Student: The target is an integral membrane protein from Scalindua, possibly just one domain of it.

Target sequence: MAEENVTNLTADVDVKGTIKFGKVMKIEGKFEGELESNEGELIIGKAGAIKANVKVKNAAIEGRVDGNIFASERVVLKQKAQLIGDLQAKTLVIEEGVVFVGQCNVNPNGMKPEKQTFGEVKKEEKKNIISR

Starting minibinder: NEEEEEEEEELNYNFVFYLLKKLLPPKFYLKLAEISFSKDGKPRLILTLKNESGDEKKAEKRAKEIKKFFEKKGFDVKITIQ

Tutor: Every structure and binding effect we discuss is computed, not measured.

Student: The first step changes the binder's glutamate 2 to leucine, asparagine 12 to glutamine, asparagine 14 to phenylalanine and phenylalanine 17 to tyrosine. Does predicted binding retain, exceed or fall short of the starting level?

Tutor: It falls short, with no reliable placement on the target. The binder's Phe17 originally rests against target Ile94, and Asn14 grazes target Gly102. A hydroxyl may suit that greasy isoleucine poorly, but the changes cannot be judged separately.

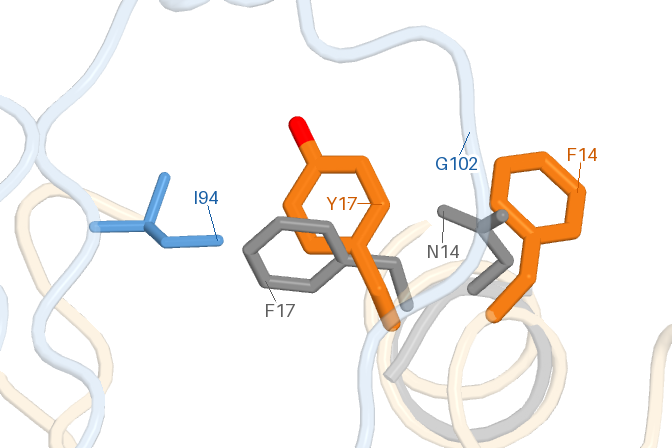
Phenylalanine 17 to tyrosine and asparagine 14 to phenylalanine near target Ile94 and Gly102, with old side chains gray, new ones orange and target residues blue. The close-ups each come from a single predicted structure, whose polar contacts are dashed; the text counts only contacts that most of the models share.

Student: What is your best estimate for leucine 30 to alanine?

Tutor: Weaker binding, by this estimate, and no dependable pose. Leu30 only brushes target Glu96, which explains little. Its bulk may support the binder's first strand, which pairs with the target.

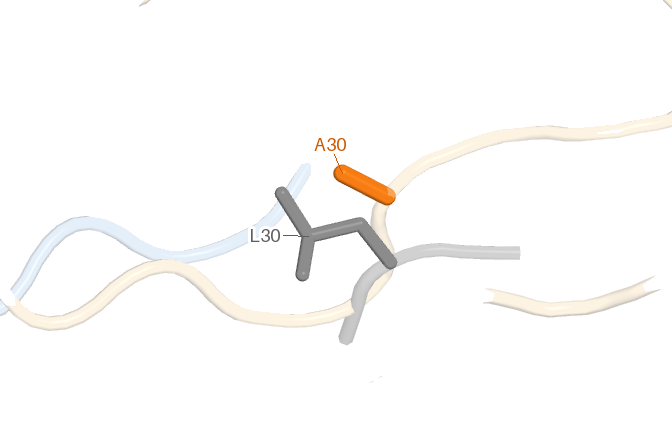
Leucine 30 to alanine, with no target residue close enough to draw.

Student: Do asparagine 12 to glutamate, glutamate 34 to aspartate, phenylalanine 37 to glutamine and glutamine 82 to glutamate raise, lower or preserve predicted binding?

Tutor: They lower it, leaving the pose uncertain. Glu34 had lain against target Thr91 and Val93, and Phe37 against target Val106, Asn107 and Pro108. Shortening one or making the other polar could cost packing.

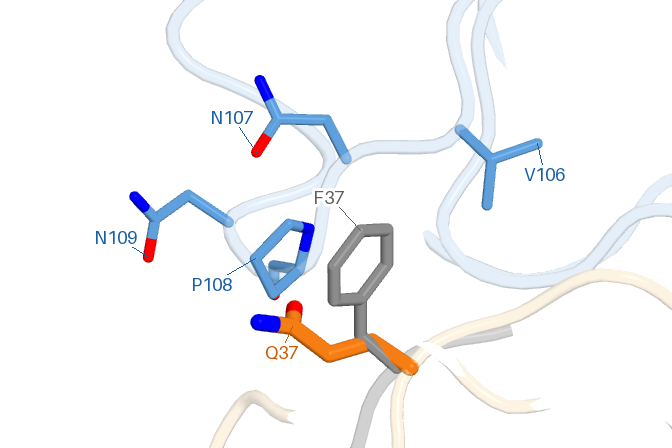
Phenylalanine 37 to glutamine beside target Val106, Asn107, Pro108 and Asn109.

Student: Does glutamate 9 to valine retain the predicted binding?

Tutor: It retains about the same level. Glu9, in the binder's first helix, just reaches target Val106. The pose moves, and valine finds no lasting partner.

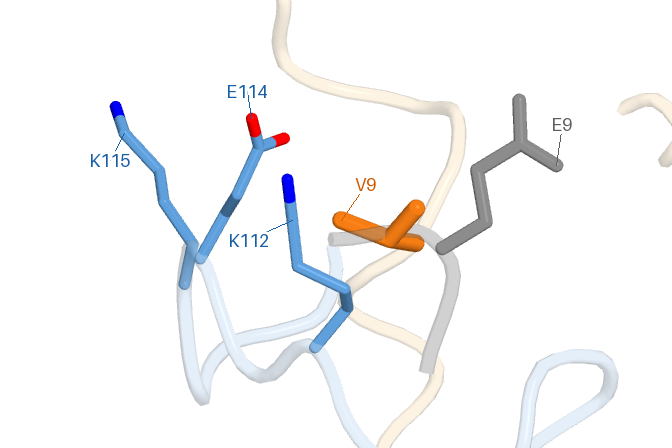
Glutamate 9 to valine, with target Lys112, Glu114 and Lys115.

Student: And your estimate for glutamate 9 to isoleucine?

Tutor: Binding is roughly preserved, by this estimate. Again the binder shifts and the faint touch on target Val106 disappears, suggesting it contributes little.

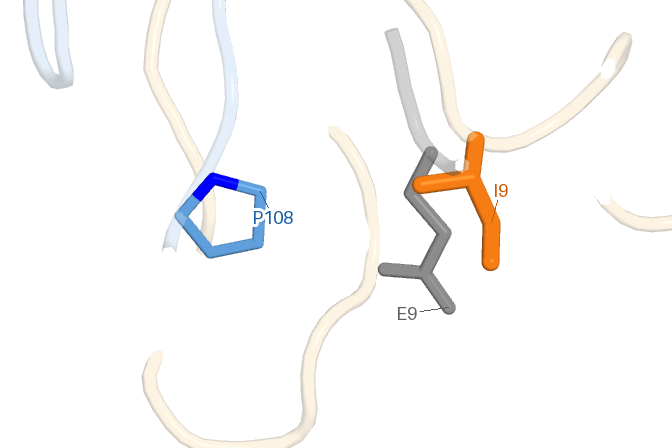
Glutamate 9 to isoleucine, with target Pro108.

Student: Does glutamate 7 to aspartate raise, lower or preserve binding?

Tutor: It is predicted to preserve it, though the pose moves. Neither acid at this helix position holds a contact with the target.

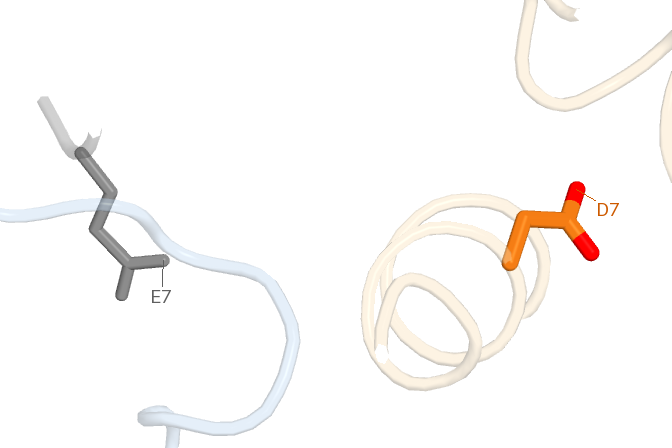
Glutamate 7 to aspartate, with no target residue within drawing range.

Student: How do glutamate 8 to asparagine, leucine 11 to tyrosine, asparagine 12 to phenylalanine and alanine 33 to glutamine compare with the best design so far?

Tutor: Predicted binding falls short, and no trustworthy pose emerges. Leu11 had skimmed target Cys104, while Ala33 paired its backbone with target Ile94. Larger side chains might crowd these spots, though no single change can be blamed.

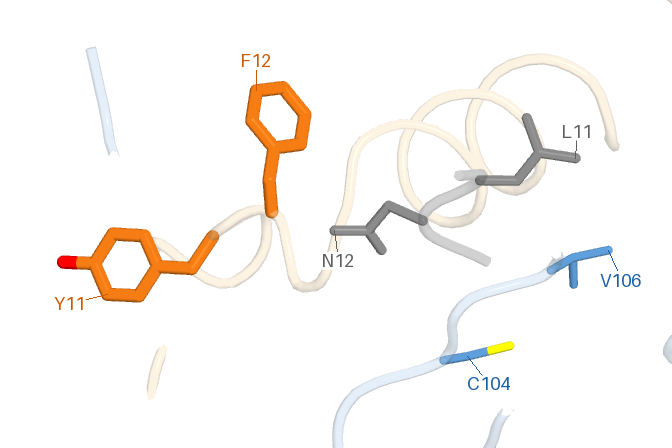
Leucine 11 to tyrosine and asparagine 12 to phenylalanine near target Cys104 and Val106.

Student: What do you estimate for asparagine 12 to glutamine, phenylalanine 17 to valine, serine 36 to proline and phenylalanine 37 to tyrosine?

Tutor: They weaken binding, by this estimate, and the placement becomes unreliable. Ser36 had sat against target Thr91, and both phenylalanines supplied packing. Proline lacks a backbone NH and tends to disrupt strands, so it is one suspect among several.

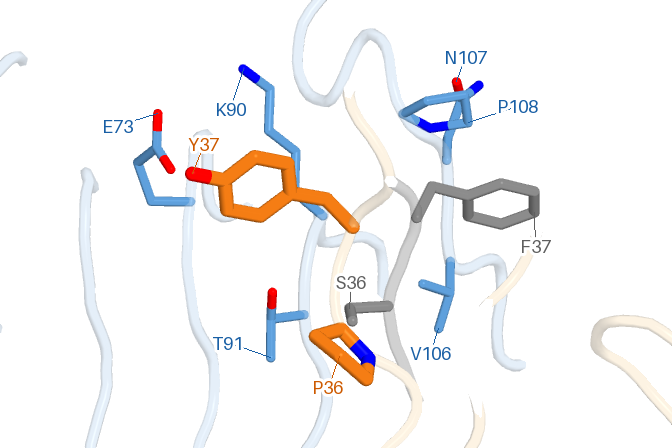
Phenylalanine 37 to tyrosine and serine 36 to proline near target Lys90, Thr91, Val106 and Pro108.

Student: Which way does glutamate 34 to aspartate, on its own, move binding?

Tutor: It lowers predicted binding, with no convincing pose. The charge is unchanged, so length probably matters: aspartate has less chain to lay across target Thr91 and Val93. It also favors strands less.

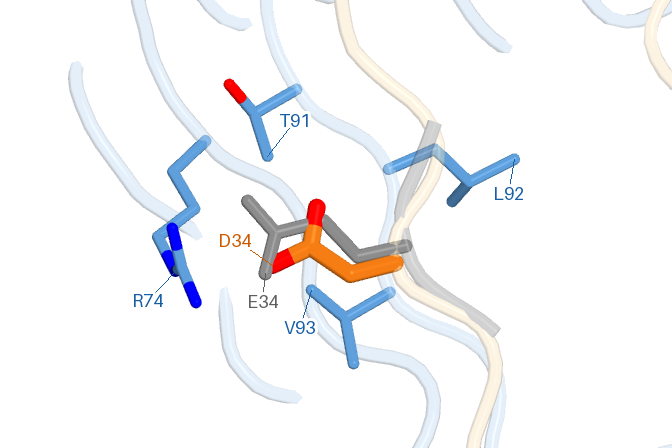
Glutamate 34 to aspartate beside target Arg74, Thr91, Leu92 and Val93.

Student: Does leucine 32 to arginine retain, exceed or fall short of the best design so far?

Tutor: It exceeds it in predicted binding and is carried forward. Arginine's long stem keeps leucine's packing against target Val93, but its charge sits near target Arg74, which should be unfavorable. The pose shifts, and the binder's Glu34 now forms a salt bridge with that target arginine. This may compensate, but the contacts do not fully explain the gain.

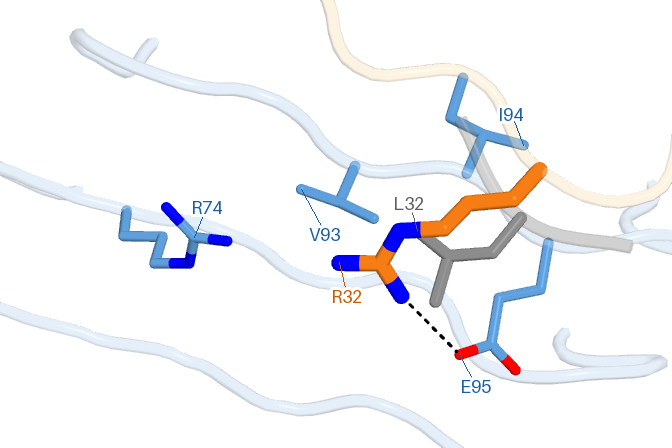
Leucine 32 to arginine beside target Arg74, Val93, Ile94 and Glu95.

Student: What is your estimate for glutamate 9 to serine on that design?

Tutor: About the same binding, by this estimate, so the design stays as it is. The pose moves, but neither residue engages the target.

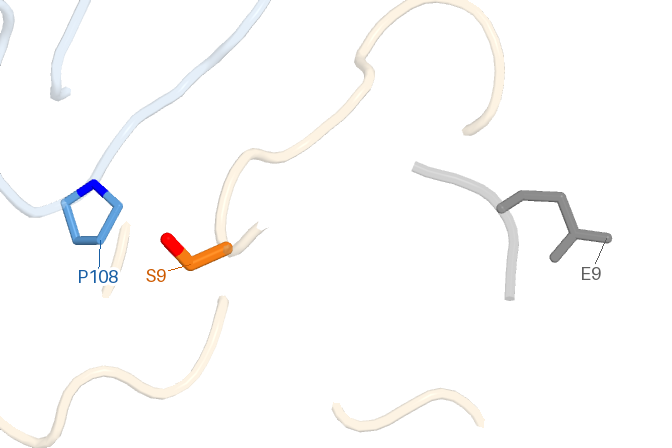
Glutamate 9 to serine, with target Pro108.

Student: Do asparagine 12 to serine, leucine 19 to arginine, phenylalanine 28 to leucine and phenylalanine 37 to glutamine raise or lower binding?

Tutor: They lower it in the prediction. Gln37 only grazes target Val106, Asn107 and Pro108, where the ring packed properly. As the binder shifts, Asn14 loses a hydrogen bond to target Gly102, and Lys31 its backbone pairing with target Glu96. Losing the ring plausibly matters, though it is not tested alone.

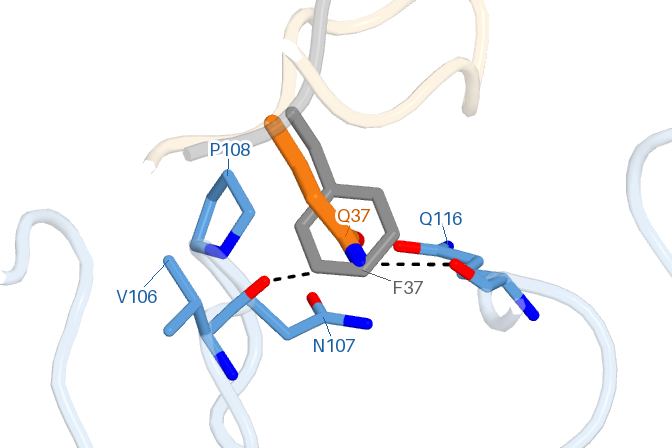
Phenylalanine 37 to glutamine, with target Val106, Asn107, Pro108 and Gln116.

Student: How do glutamate 10 to lysine, tyrosine 13 to glutamine, glutamate 34 to aspartate and phenylalanine 37 to tyrosine compare?

Tutor: They fall far short in predicted binding, with no credible pose. Tyr13 had rested on target Cys104, and Glu34 had reached target Arg74. Aspartate 34 was already unfavorable alone, and removing the ring at 13 may compound that.

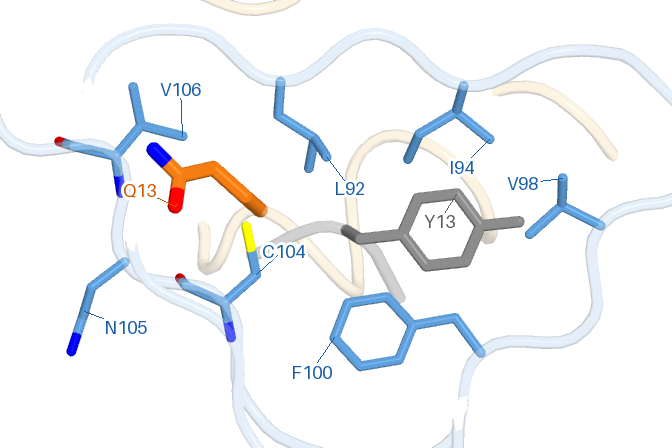
Tyrosine 13 to glutamine amid target Leu92, Ile94, Phe100, Cys104 and Val106.

Student: Your estimate for lysine 58 to arginine?

Tutor: It roughly preserves binding, by this estimate, despite a shifted pose. Both residues are positive, and neither engages the target from the binder's third helix.

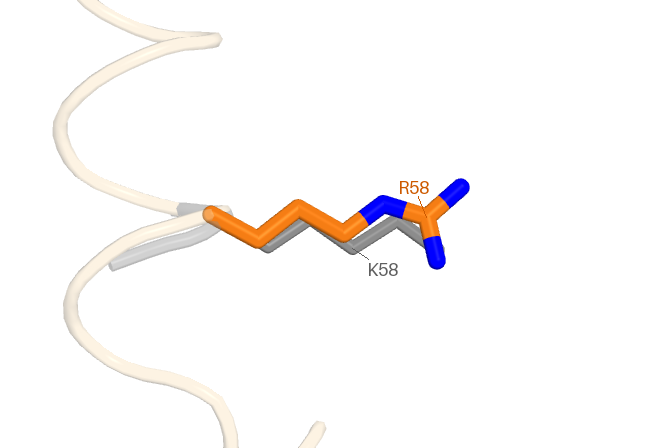
Lysine 58 to arginine, with no target residue near enough to show.

Student: Does serine 36 to glutamine raise, lower or preserve binding?

Tutor: It lowers predicted binding sharply, and the binder has no clear placement. Serine fits against target Thr91 near the end of the paired strand. I infer that this spot suits a small, strand-compatible residue, which neither glutamine nor proline is.

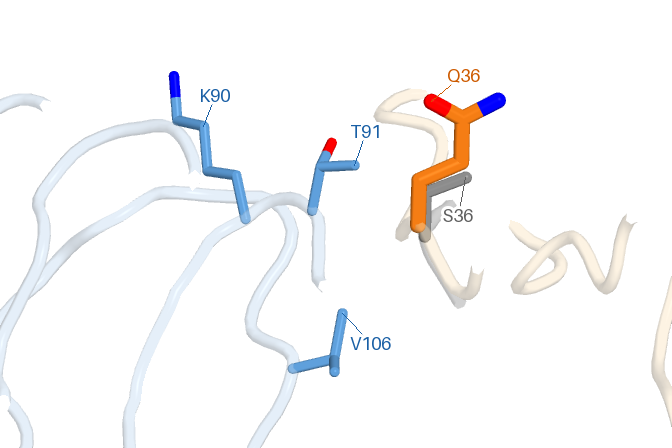
Serine 36 to glutamine beside target Lys90, Thr91 and Val106.

Student: Where does leucine 11 to asparagine stand against the best design so far?

Tutor: It far exceeds it in predicted binding and is kept. Leu11 had no stable contact, whereas Asn11 pairs its backbone with target Val106 and lies against target Asn107 and Lys112. In the shifted pose, Tyr13 trades packing on target Cys104 for a backbone hydrogen bond to it. Asn14 also bonds to that cysteine's backbone and packs against target Gln103. Asparagine probably lets this loop adopt a shape that pairs with a second target strand.

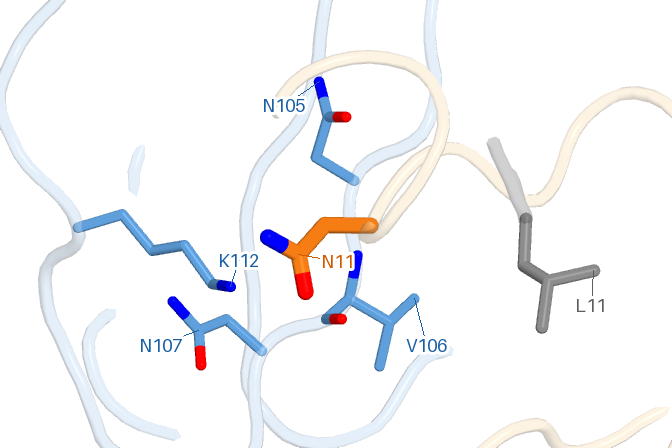
Leucine 11 to asparagine beside target Asn105, Val106, Asn107 and Lys112.

Student: What do you estimate for glutamate 8 to serine, glutamate 9 to serine, serine 38 to aspartate and lysine 50 to arginine?

Tutor: They strengthen binding, by this estimate, and all are carried forward. Arg50, on the binder's second strand, forms a salt bridge with target Glu96 that lysine did not. Position 8 still skims target Asn105, while 9 and 38 have no lasting contacts. Asn14 gains packing on target Cys104 as Phe17 loses it. The salt bridge is a plausible cause, but nothing isolates it.

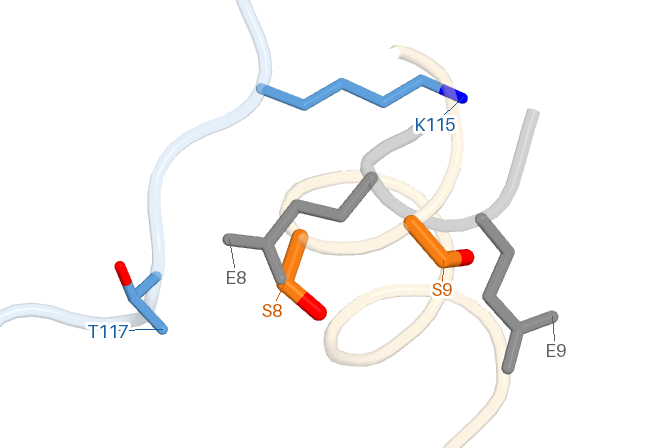
Glutamate 8 to serine and glutamate 9 to serine, with target Lys115 and Thr117.

Student: What does alanine 63 to glycine do to binding?

Tutor: It is predicted to leave it about the same, and is not kept. Glycine can loosen a helix, but neither residue contacts the target here.

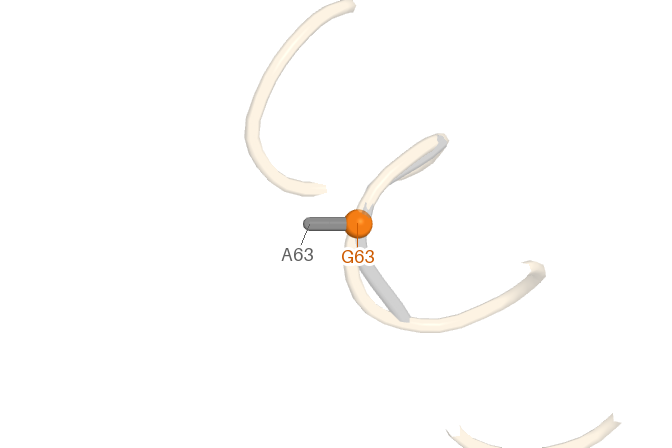
Alanine 63 to glycine, with no target residue close enough to appear.

Student: Does asparagine 12 to histidine retain, exceed or fall short of the best design so far?

Tutor: It falls far short in predicted binding. Asn12 by now hydrogen-bonds to target Gln103, and histidine does not. The pose shifts, Asn11 loses its hold on target Val106 and Asn107, and Tyr13 unpairs from target Cys104. Asparagine seems to support the whole loop, consistent with every variant replacing it faring worse.

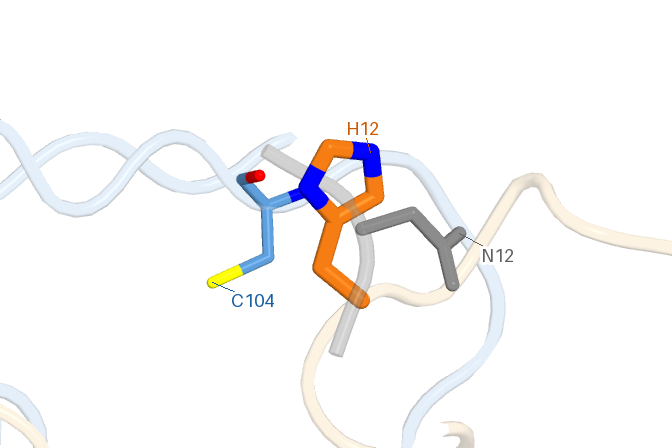
Asparagine 12 to histidine, with target Cys104.

Student: Which design is best overall?

Tutor: The one combining leucine 32 to arginine, leucine 11 to asparagine, glutamates 8 and 9 to serine, serine 38 to aspartate and lysine 50 to arginine. It has a confidently modelled interface and far better predicted binding than the start.

Its sequence: NEEEEEESSENNYNFVFYLLKKLLPPKFYLKRAEISFDKDGKPRLILTLRNESGDEKKAEKRAKEIKKFFEKKGFDVKITIQ

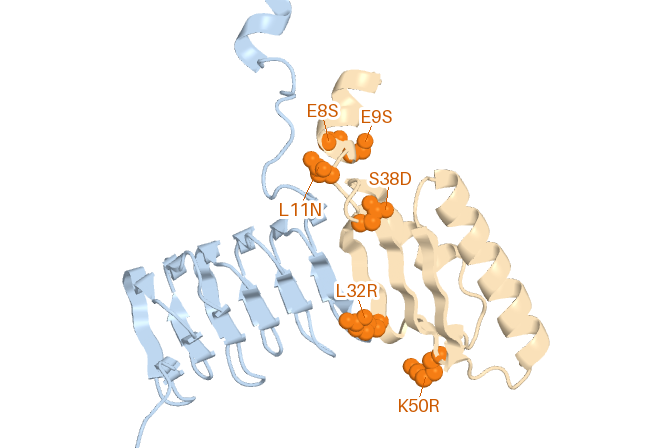
The final complex, with the target pale blue, the binder pale orange and side chains that differ from the start as orange spheres.

Student: What does this target want from a binder?

Tutor: The predictions favor backbone pairing along two stretches. Binder Lys31, Ala33 and Ile35 pair with target Glu96, Ile94 and Leu92, while binder Asn11 and Tyr13 pair with target Val106 and Cys104. Asparagines at 12 and 14 add hydrogen bonds around target Gly102 to Cys104.

Around that pairing, they favor keeping the binder's rings at 13, 17 and 37 over target Leu92, Ile94, Val106 and Pro108, although these were only changed in groups. They also favor long side chains over target Val93, arginine at binder position 32 and glutamate at 34, with a small serine at 36 and possibly arginine at 50 for target Glu96.

They argue against trimming the binder's Leu30 or Glu34, enlarging Ser36 or replacing Asn12. The single changes at binder positions 7, 9, 58 and 63 make little predicted difference.